Antibody Fv designs against fructose PTS transporter subunit IIA

The target was subunit IIA of a fructose PTS transporter from Bacilli, part of a bacterial sugar uptake system.

Target sequence: MLEAQNILLGLHADSQERVIRAVVQRASEIGKINDVEKTIQAVLDREQESTTGFGKGVAIPHGKTDGVKEPVLMFAKLASAVEWKSLDDQPVDMLFMILVPDTAQSEHLQILAKLARRLMHQDFVDHLRDANSAESITSYIQEQLA

Its site combined helical surface with neighbouring loops, and the starting Fv reached it with both VH and VL.

Starting design: VH: QVQLQESGPGLVKPSETLSLTCTVSGFSVSFYLLHWVRQAPGKGLEWLGVILIPDITDYNTPFTSRLTISVDTSKNQFSLKLSSVTAADTAVYYCARLGSSGGLHWGQGTLVTVSS VL: EIVLTQSPDFQSVTPKEKVTITCRASQSVSSYLHWYQQKPDQSPKLLIKHATTLQSGIPSRFSGSGSGTDFTLTINSLEAEDAATYYCQQSYSTPFTFGQGTKLEIK

Computed backbone of the complex, before any changes:
């Protein structure tokens, strides 16, 4: 589940790949990743199938691979918006990353579904964009995804 | 050039399932955020729902129990099924794609009449 | 859900005149408000996106303004081909909603 250590605020990166690398590296640092490079590649491969730039400045990059040790949800707010080929042609300044092992269970797909639906509501996006602490962000996301 | 084209039966009997297909060219349906909107004759526009990502949809509240939107990536198509139709479901049905800056780009529309 | 109310419902206008159509949202939609033109027996056509941005291929006599709750579509120097019904639509949150429409006729 999402904890304060899963939150990156003010992340500096100048490309989609560098954003993905930084977030996967943080997931590795908190003990969720077996193989960092394999996991990064899985997320990039998924991105090439179709964009995860959802719109409204938000992306939901994700990957399923045995390079992931345990399911993990990461959240990042970027210091500067980054090109993501989003569906509304807006660059991305916030993202949710969902990483799961090959044996992912249906409950993680349900989290992705709830998140996708909430992202269609600007008040959810605006609240996250305005939030300033990992603790408040974690509490809000848990409440909204319950 | 991006194009969307609706197809399906123009006449559906009450209580049956309305089924439409949108064939897409110029972009891949795997880019998702694919919408259905309808317009009853002489009336305004009513948003039905959207498919957001594989198997994840968001439907307008009156339709949550009757509407299914799905994608067939191998045919570059997405579809609408509306069950248990009545005369109130008579409308022109449009498929649409979210375009740049958030506006919708529409297909040509197809009239579906619900009648005995 | 967010209700969009257009004004007027109907307007009969003389060619070359300026036309103003308003759209009021029941809550702020920021700039996620779009304008469409629909001619009889045709699908809606995107005119203005994101409140103010003119869609490619649309004549410069069309313009949009506003943010938050109050939005305006303006047609400068109306032409006969502009006779149509005009709709506003918000994409701020689902369900996406439309105004009731404004029908323009040419005198």
């Amino acid at each position: 589940m999402l904890e304060a250590q899963n939150i990156l605020l003010g992340l500096h990166a100048d490309s989609q790949e560098r954003v993905i690398r930084a977030v996967v590296q943080r997931a590795s640092e908190i003990g969720k990743i077996n193989d960092v490079e394999k996991t990064i590649q899985a997320v990039l491969d998924r991105e090439q199938e179709s964009t995860t730039g959802f719109g409204k400045g938000v992306a939901i990059p994700h990957g399923k691979t045995d390079g992931v040790k345990e399911p993990v949800l990461m959240f990042a707010k970027l210091a500067s918006a980054v090109e993501w080929k989003s569906l509304d042609d807006q660059p991305v300044d916030m993202l949710f990353m969902i990483l799961v092992p090959d044996t992912a269970q249906s409950e993680h797909l349900q989290i992705l579904a709830k998140l996708a639906r909430r992202l269609m509501h600007q008040d959810f996006v605006d609240h996250l964009r305005d939030a300033n602490s990992a603790e408040s962000i974690t509490s809000y996301i848990q409440e909204q995804l319950a | 050039q991006v194009q969307l084209q609706e197809s399906g039966p123009g006449l559906v009997k009450p209580s049956e399932t309305l089924s439409l297909t949108c064939t897409v060219s110029g972009f891949s349906v795997s880019f998702y955020l694919l919408h259905w909107v309808r317009q009853a004759p002489g009336k305004g526009l009513e948003w039905l729902g959207v498919i957001l990502i594989p198997d994840i949809t968001d439907y307008n509240t009156p339709f949550t129990s009757r509407l299914t939107i799905s994608v067939d990536t191998s045919k570059n198509q997405f579809s609408l099924k509306l069950s248990s139709v009545t005369a109130a479901d008579t409308a022109v049905y449009y498929c649409a794609r979210l375009g740049s800056s958030g506006g919708l780009h529409w297909g040509q529309g197809t009239l579906v009449t619900v009648s005995s | 859900e967010i209700v969009l109310t257009q004004s007027p419902d109907f307007q009969s206008v003389t060619p070359k005149e300026k036309v103003t159509i308003t759209c009021r949202a029941s809550q702020s939609v920021s700039s996620y408000l779009h304008w469409y033109q629909q001619k009889p027996d045709q699908s809606p056509k995107l005119l203005i996106k994101h409140a103010t941005t003119l869609q490619s291929g649309i004549p410069s006599r069309f313009s949009g303004s506003g943010s938050g709750t109050d939005f305006t579509l303006t047609i400068n120097s109306l032409e006969a081909e502009d006779a149509a019904t005009y709709y506003c639509q918000q994409s701020y949150s689902t369900p996406f909603t439309f105004g009731q429409g404004t029908k323009l006729e040419i005198k």

Numbering ran sequentially along each chain, without an antibody scheme. CDR-H2 lay against the helical target residues L112, A113, A116 and R117, while CDR-L3 ran along target M120, H121 and Q122. All structures and binding outcomes were predictions, with no measured affinities behind them. Each design was built on and compared with the template, the best design so far.

1. With Y to T at position 92 and T to M at position 94, both in VL, predicted binding was greatly reduced. In the template, VL Y92 hydrogen-bonded to target K56, Q122 and D126, and VL T94 to target M120 and H121. The variant could not be placed reliably, so the fate of those bonds was unknown.

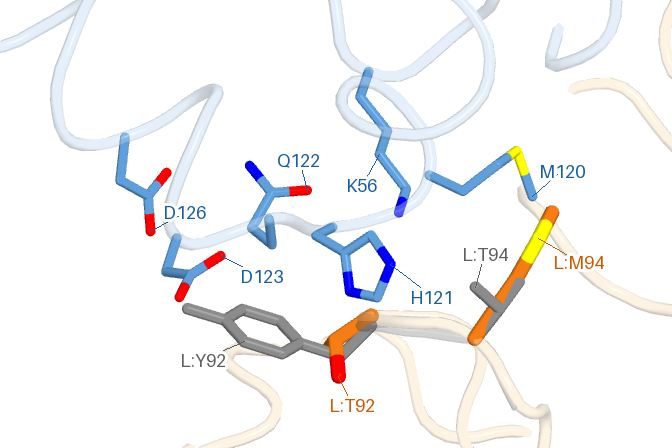
VL Y to T at position 92 and T to M at position 94, overlaid on the template pose near target M120, H121 and Q122, with old side chains gray, new ones orange and target residues blue. Only one of the repeated predictions is pictured each time, with dashes for its possible hydrogen bonds; the description keeps to bonds found in a majority of the models.

2. Substituting Y to F at position 92 and S to F at position 93 in VL gave a much poorer predicted binder. The pair removed two hydroxyls and put a bulky ring where serine had rested against target H121. No dependable pose emerged to show which change mattered.

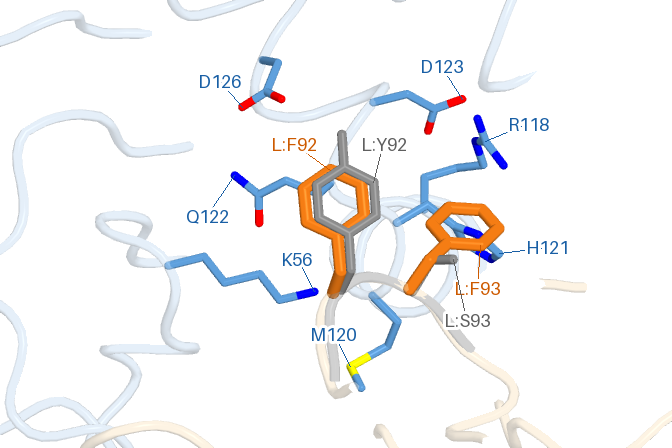
VL Y to F at position 92 and S to F at position 93, overlaid on the template pose near target H121, Q122 and D126.

3. P to D at position 54 of VH greatly improved predicted binding. Proline had made no lasting contact, whereas aspartate formed a salt bridge with target R46, hydrogen-bonded to H62 and packed against H62 and L112. A carboxylate probably suited this basic, polar patch. Nearby, VH I56 gained contact with target L112 and A116, and VH Y32 with target L87. This design became the template.

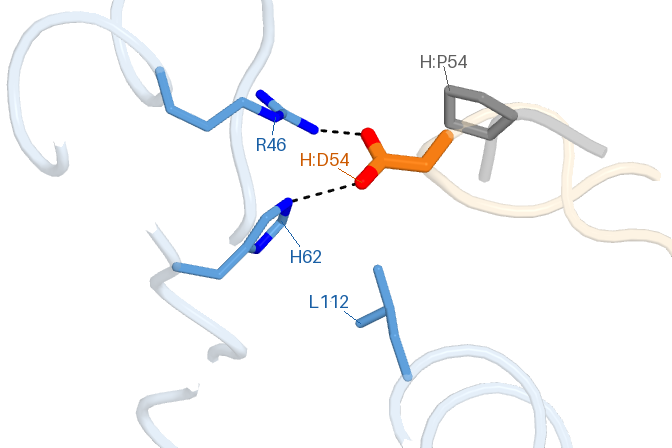
VH P to D at position 54, with target R46, H62 and L112.

4. VH I to F at position 53, with VL S to K at position 93, reduced predicted binding. Isoleucine had touched target I60, and the ring also reached T52, F54 and L112. However, lysine only packed against target H121, where serine had hydrogen-bonded, and VH Y32 lost target L87. The wider packing evidently brought no net benefit in this pair.

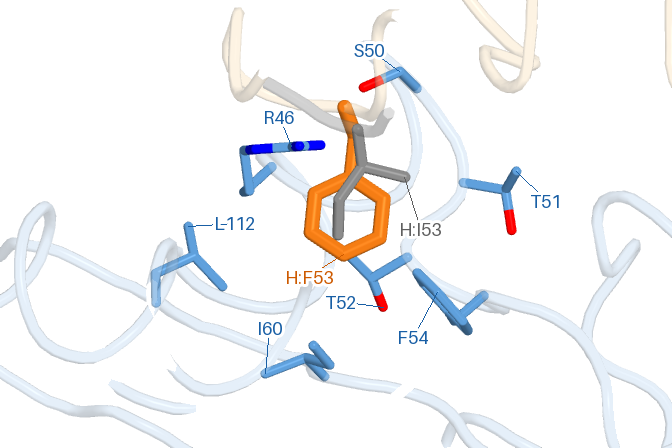
VH I to F at position 53, with target T52, F54, I60 and L112.

5. The design carrying VH L to Y at position 33 and VL Y to K at position 92 was a much poorer predicted binder. VH Y33 kept target L87 and exchanged M120 for F54. VL K92 retained the contacts with target Q122 and added a backbone hydrogen bond to K56, while VL S93 lost its bond to target H121. Like charges near target K56 or crowding by the new tyrosine may have contributed.

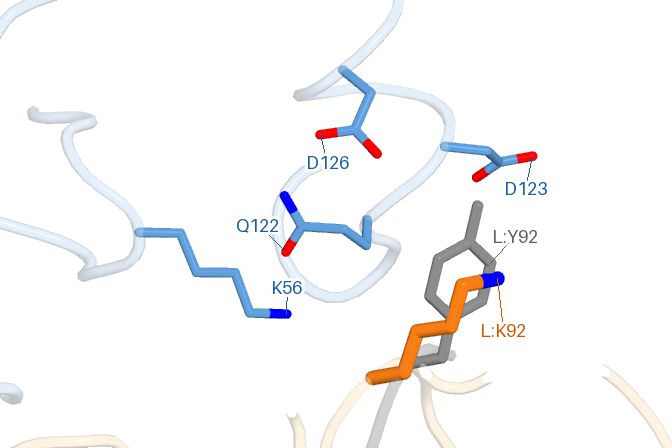
VL Y to K at position 92, with target K56, Q122 and D126.

6. After VH S to L at position 100 and VL Y to N at position 92, predicted binding was reduced. Serine had grazed target D88 and D89, and leucine leaned on K56 instead. Asparagine kept the backbone bond with target Q122 but lacked the ring's packing, a plausible cost. Contacts from VH Y32, VH I53 and VL S93 to target L87, I60 and H121, respectively, also disappeared.

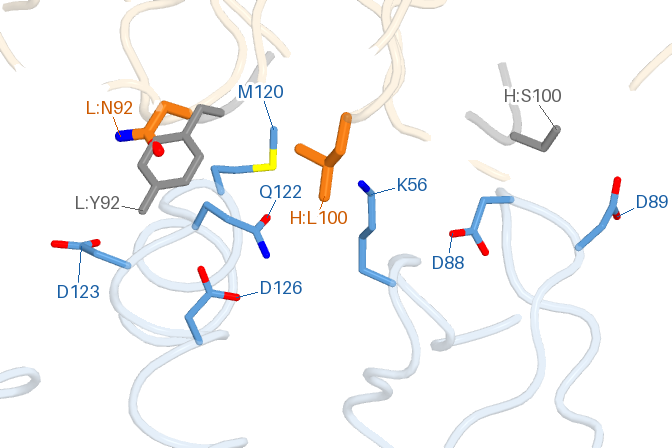
VL Y to N at position 92 and VH S to L at position 100, with target K56, D88, D89 and Q122.

7. VH L to H at position 33, together with VL S to G at position 93, produced a better predicted binder. Histidine packed against target F54 and L87, where leucine had met L87 and M120. Glycine gave up the hydrogen bond to target H121, making histidine the likelier contributor, although neither was tested alone. Tyrosine had reached the same residues in design 5, so contact with target F54 did not guarantee a gain. Both substitutions were carried forward.

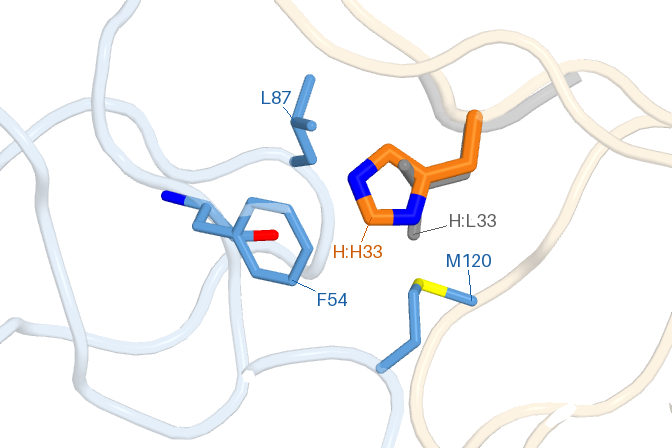
VH L to H at position 33, with target F54, L87 and M120.

8. Pairing VH V to L at position 50 with VL G to L at position 93 reduced predicted binding. The leucines packed against target M120 and H121, respectively, where their predecessors had made little or no contact. These added contacts did not explain the decline.

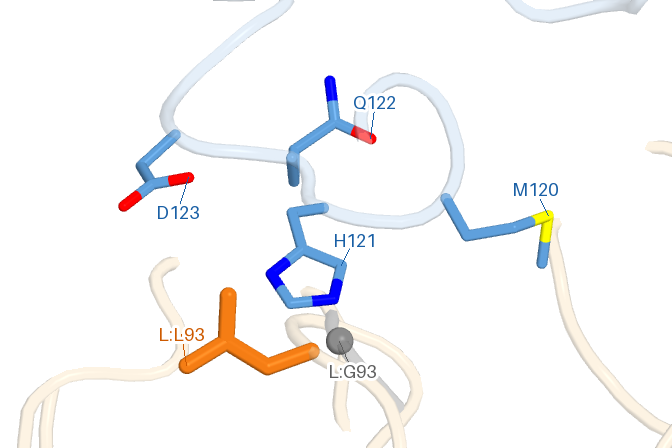
VL G to L at position 93, with target M120, H121 and Q122.

9. VH H to V at position 33, VH D to W at position 54 and VL T to Q at position 94 made a far poorer predicted binder. No trustworthy pose was obtained. Tryptophan could not replace the salt bridge to target R46, but the side chains facing target F54, L87, M120 and H121 had changed too, leaving the cause unresolved.

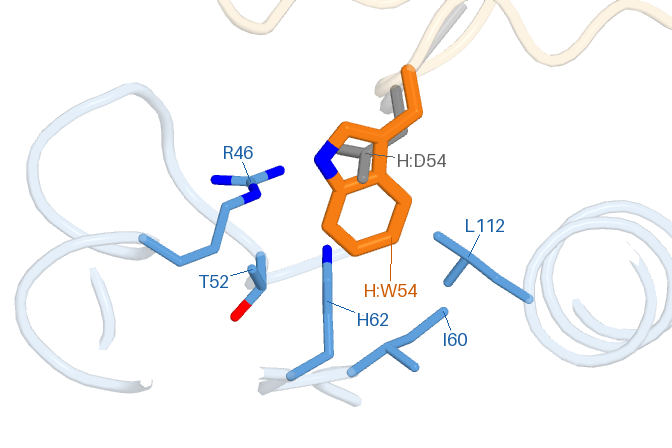
VH D to W at position 54, overlaid on the template pose near target R46, H62 and L112.

10. With VH F to E at position 31, VH L to Q at position 98 and VL G to S at position 93, predicted binding was improved. VH E31 gave up packing against target S50 and T51 and only skimmed L87. VH Q98 brushed target M120, where leucine had made no stable contact. VL S93 restored the hydrogen bond to target H121, the clearest structural gain, though its share was not isolated. All three entered the template.

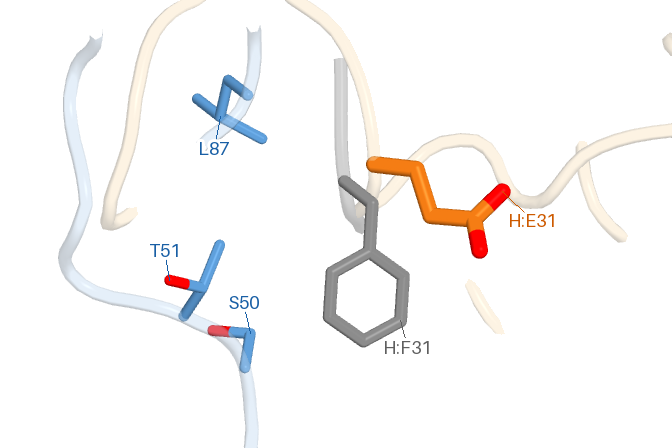
VH F to E at position 31, with target S50, T51 and L87.

11. F to W at position 96 of VL left predicted binding essentially unchanged. Both rings rested against target M120, suggesting that phenylalanine already covered the available surface. The template kept phenylalanine.

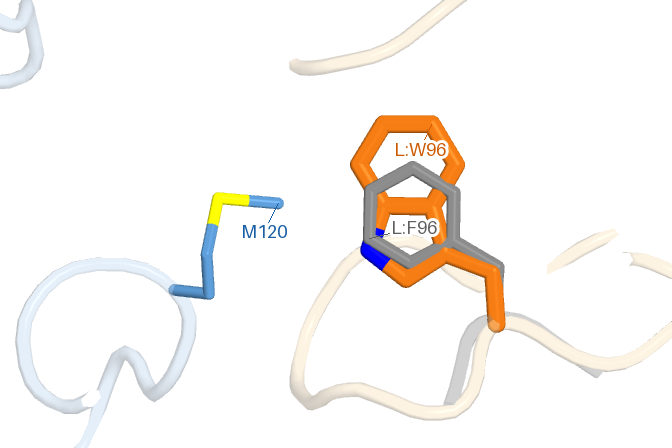
VL F to W at position 96, with target M120.

12. S to E at position 30 of VH gave a comparable predicted binder and was not retained. Serine had lightly touched target S50 and L87, and glutamate added only glancing contact with E49 and T51, consistent with a peripheral position.

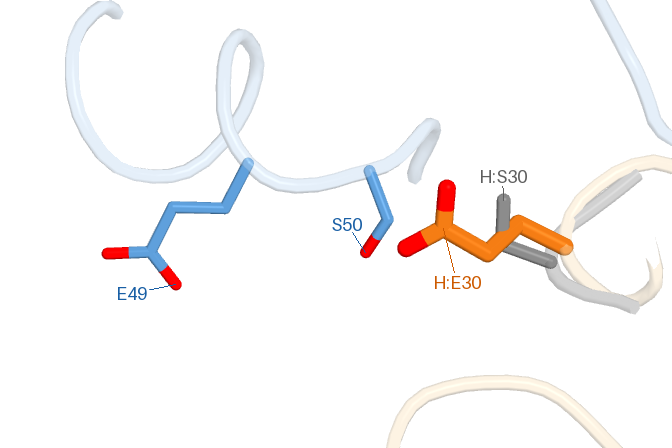
VH S to E at position 30, with target E49 and S50.

13. The design with H to Q at position 33 of VH was a poorer predicted binder. Glutamine preserved the template's hydrogen bond to the target F54 backbone and its contact with L87. However, neither it nor VH I53 still packed against target F54, suggesting that histidine supplied a useful shape as well as a polar group.

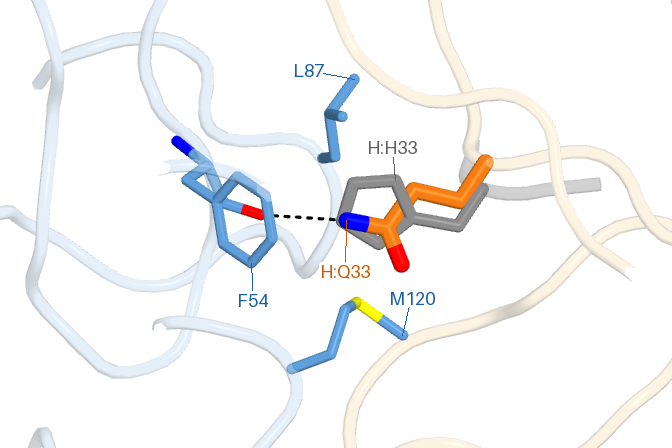
VH H to Q at position 33, with target F54, L87 and M120.

14. I to A at position 53 of VH sharply reduced predicted binding. Isoleucine had packed against target F54 and I60, and alanine held neither. VH H33 also lost its hydrogen bond and VH I56 its contact with target R117, although VL S93 gained packing against target H121. Hydrophobic bulk here seemed to support the surrounding interface.

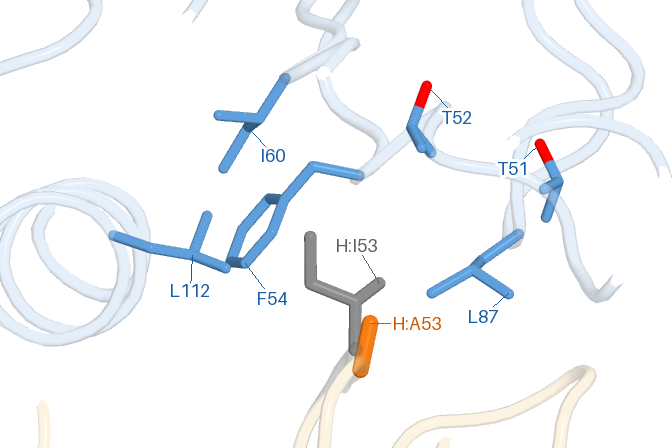
VH I to A at position 53, with target F54 and I60.

15. Combining I to F at position 53 and D to L at position 54 in VH yielded a poorer predicted binder. The ring kept target F54 and I60 and added T52, G53 and L87, while VH L52 lost target F54. The new leucine touched target H62 and L112 without aspartate's salt bridge or hydrogen bond. Extra nonpolar contact apparently could not offset these losses.

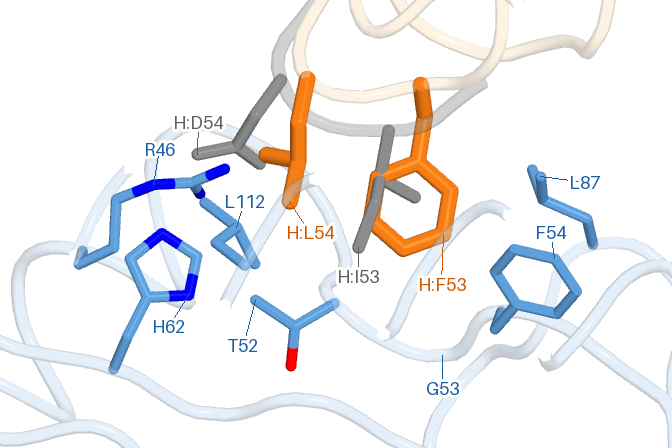
VH I to F at position 53 and D to L at position 54, with target R46, F54, H62 and L112.

16. Following VH I to S at position 56 and VL T to F at position 94, predicted binding was greatly reduced. Isoleucine had covered target L112, A113, A116 and R117, while threonine had packed against M120 and hydrogen-bonded to H121. Serine offered less nonpolar surface and phenylalanine had no hydroxyl, but the pose was too uncertain to confirm either explanation.

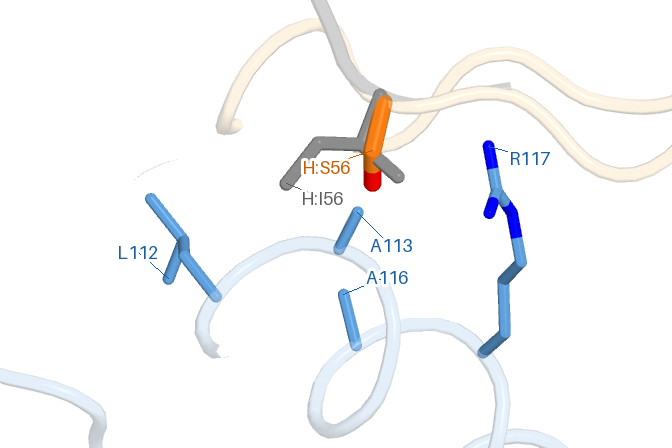
VH I to S at position 56, overlaid on the template pose near target L112, A113, A116 and R117.

Design 10 was the best overall and a far better predicted binder than the start. It differed by VH E31, H33, D54 and Q98, since VL position 93 had returned to serine.

Final design: VH: QVQLQESGPGLVKPSETLSLTCTVSGFSVSEYHLHWVRQAPGKGLEWLGVILIDDITDYNTPFTSRLTISVDTSKNQFSLKLSSVTAADTAVYYCARQGSSGGLHWGQGTLVTVSS VL: EIVLTQSPDFQSVTPKEKVTITCRASQSVSSYLHWYQQKPDQSPKLLIKHATTLQSGIPSRFSGSGSGTDFTLTINSLEAEDAATYYCQQSYSTPFTFGQGTKLEIK

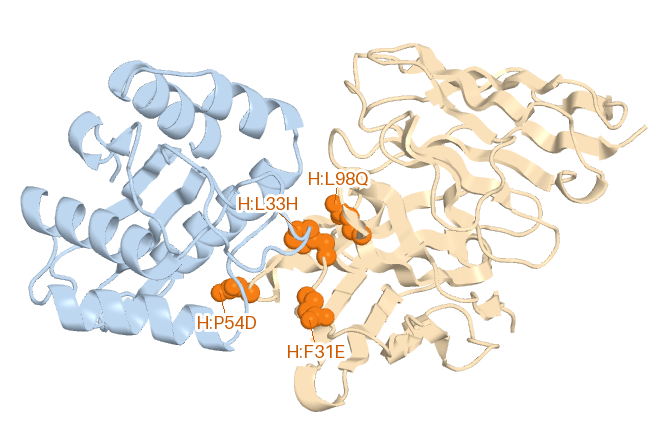
The final complex, with the target pale blue, the binder pale orange and side chains differing from the start as orange spheres.

In VH, the predictions favored aspartate at position 54 facing target R46 and H62, isoleucine at 53 against target F54 and I60, and histidine at 33 to pack and hydrogen-bond at target F54. Single substitutions supported all three. Hydrophobic VH L52 and I56 covered the target helix around A116, while VH position 30 tolerated a charge.

In VL, they favored tyrosine at 92 against target Q122 and small hydroxyl side chains at 93 and 94 beside target H121, although this evidence came only from combined substitutions. Either phenylalanine or tryptophan at 96 suited target M120. The predictions argued against shrinking VH I53, removing the VH D54 charge, or replacing VL Y92 or T94, and bulk that merely touched more of the target was no reliable route to improved predicted binding.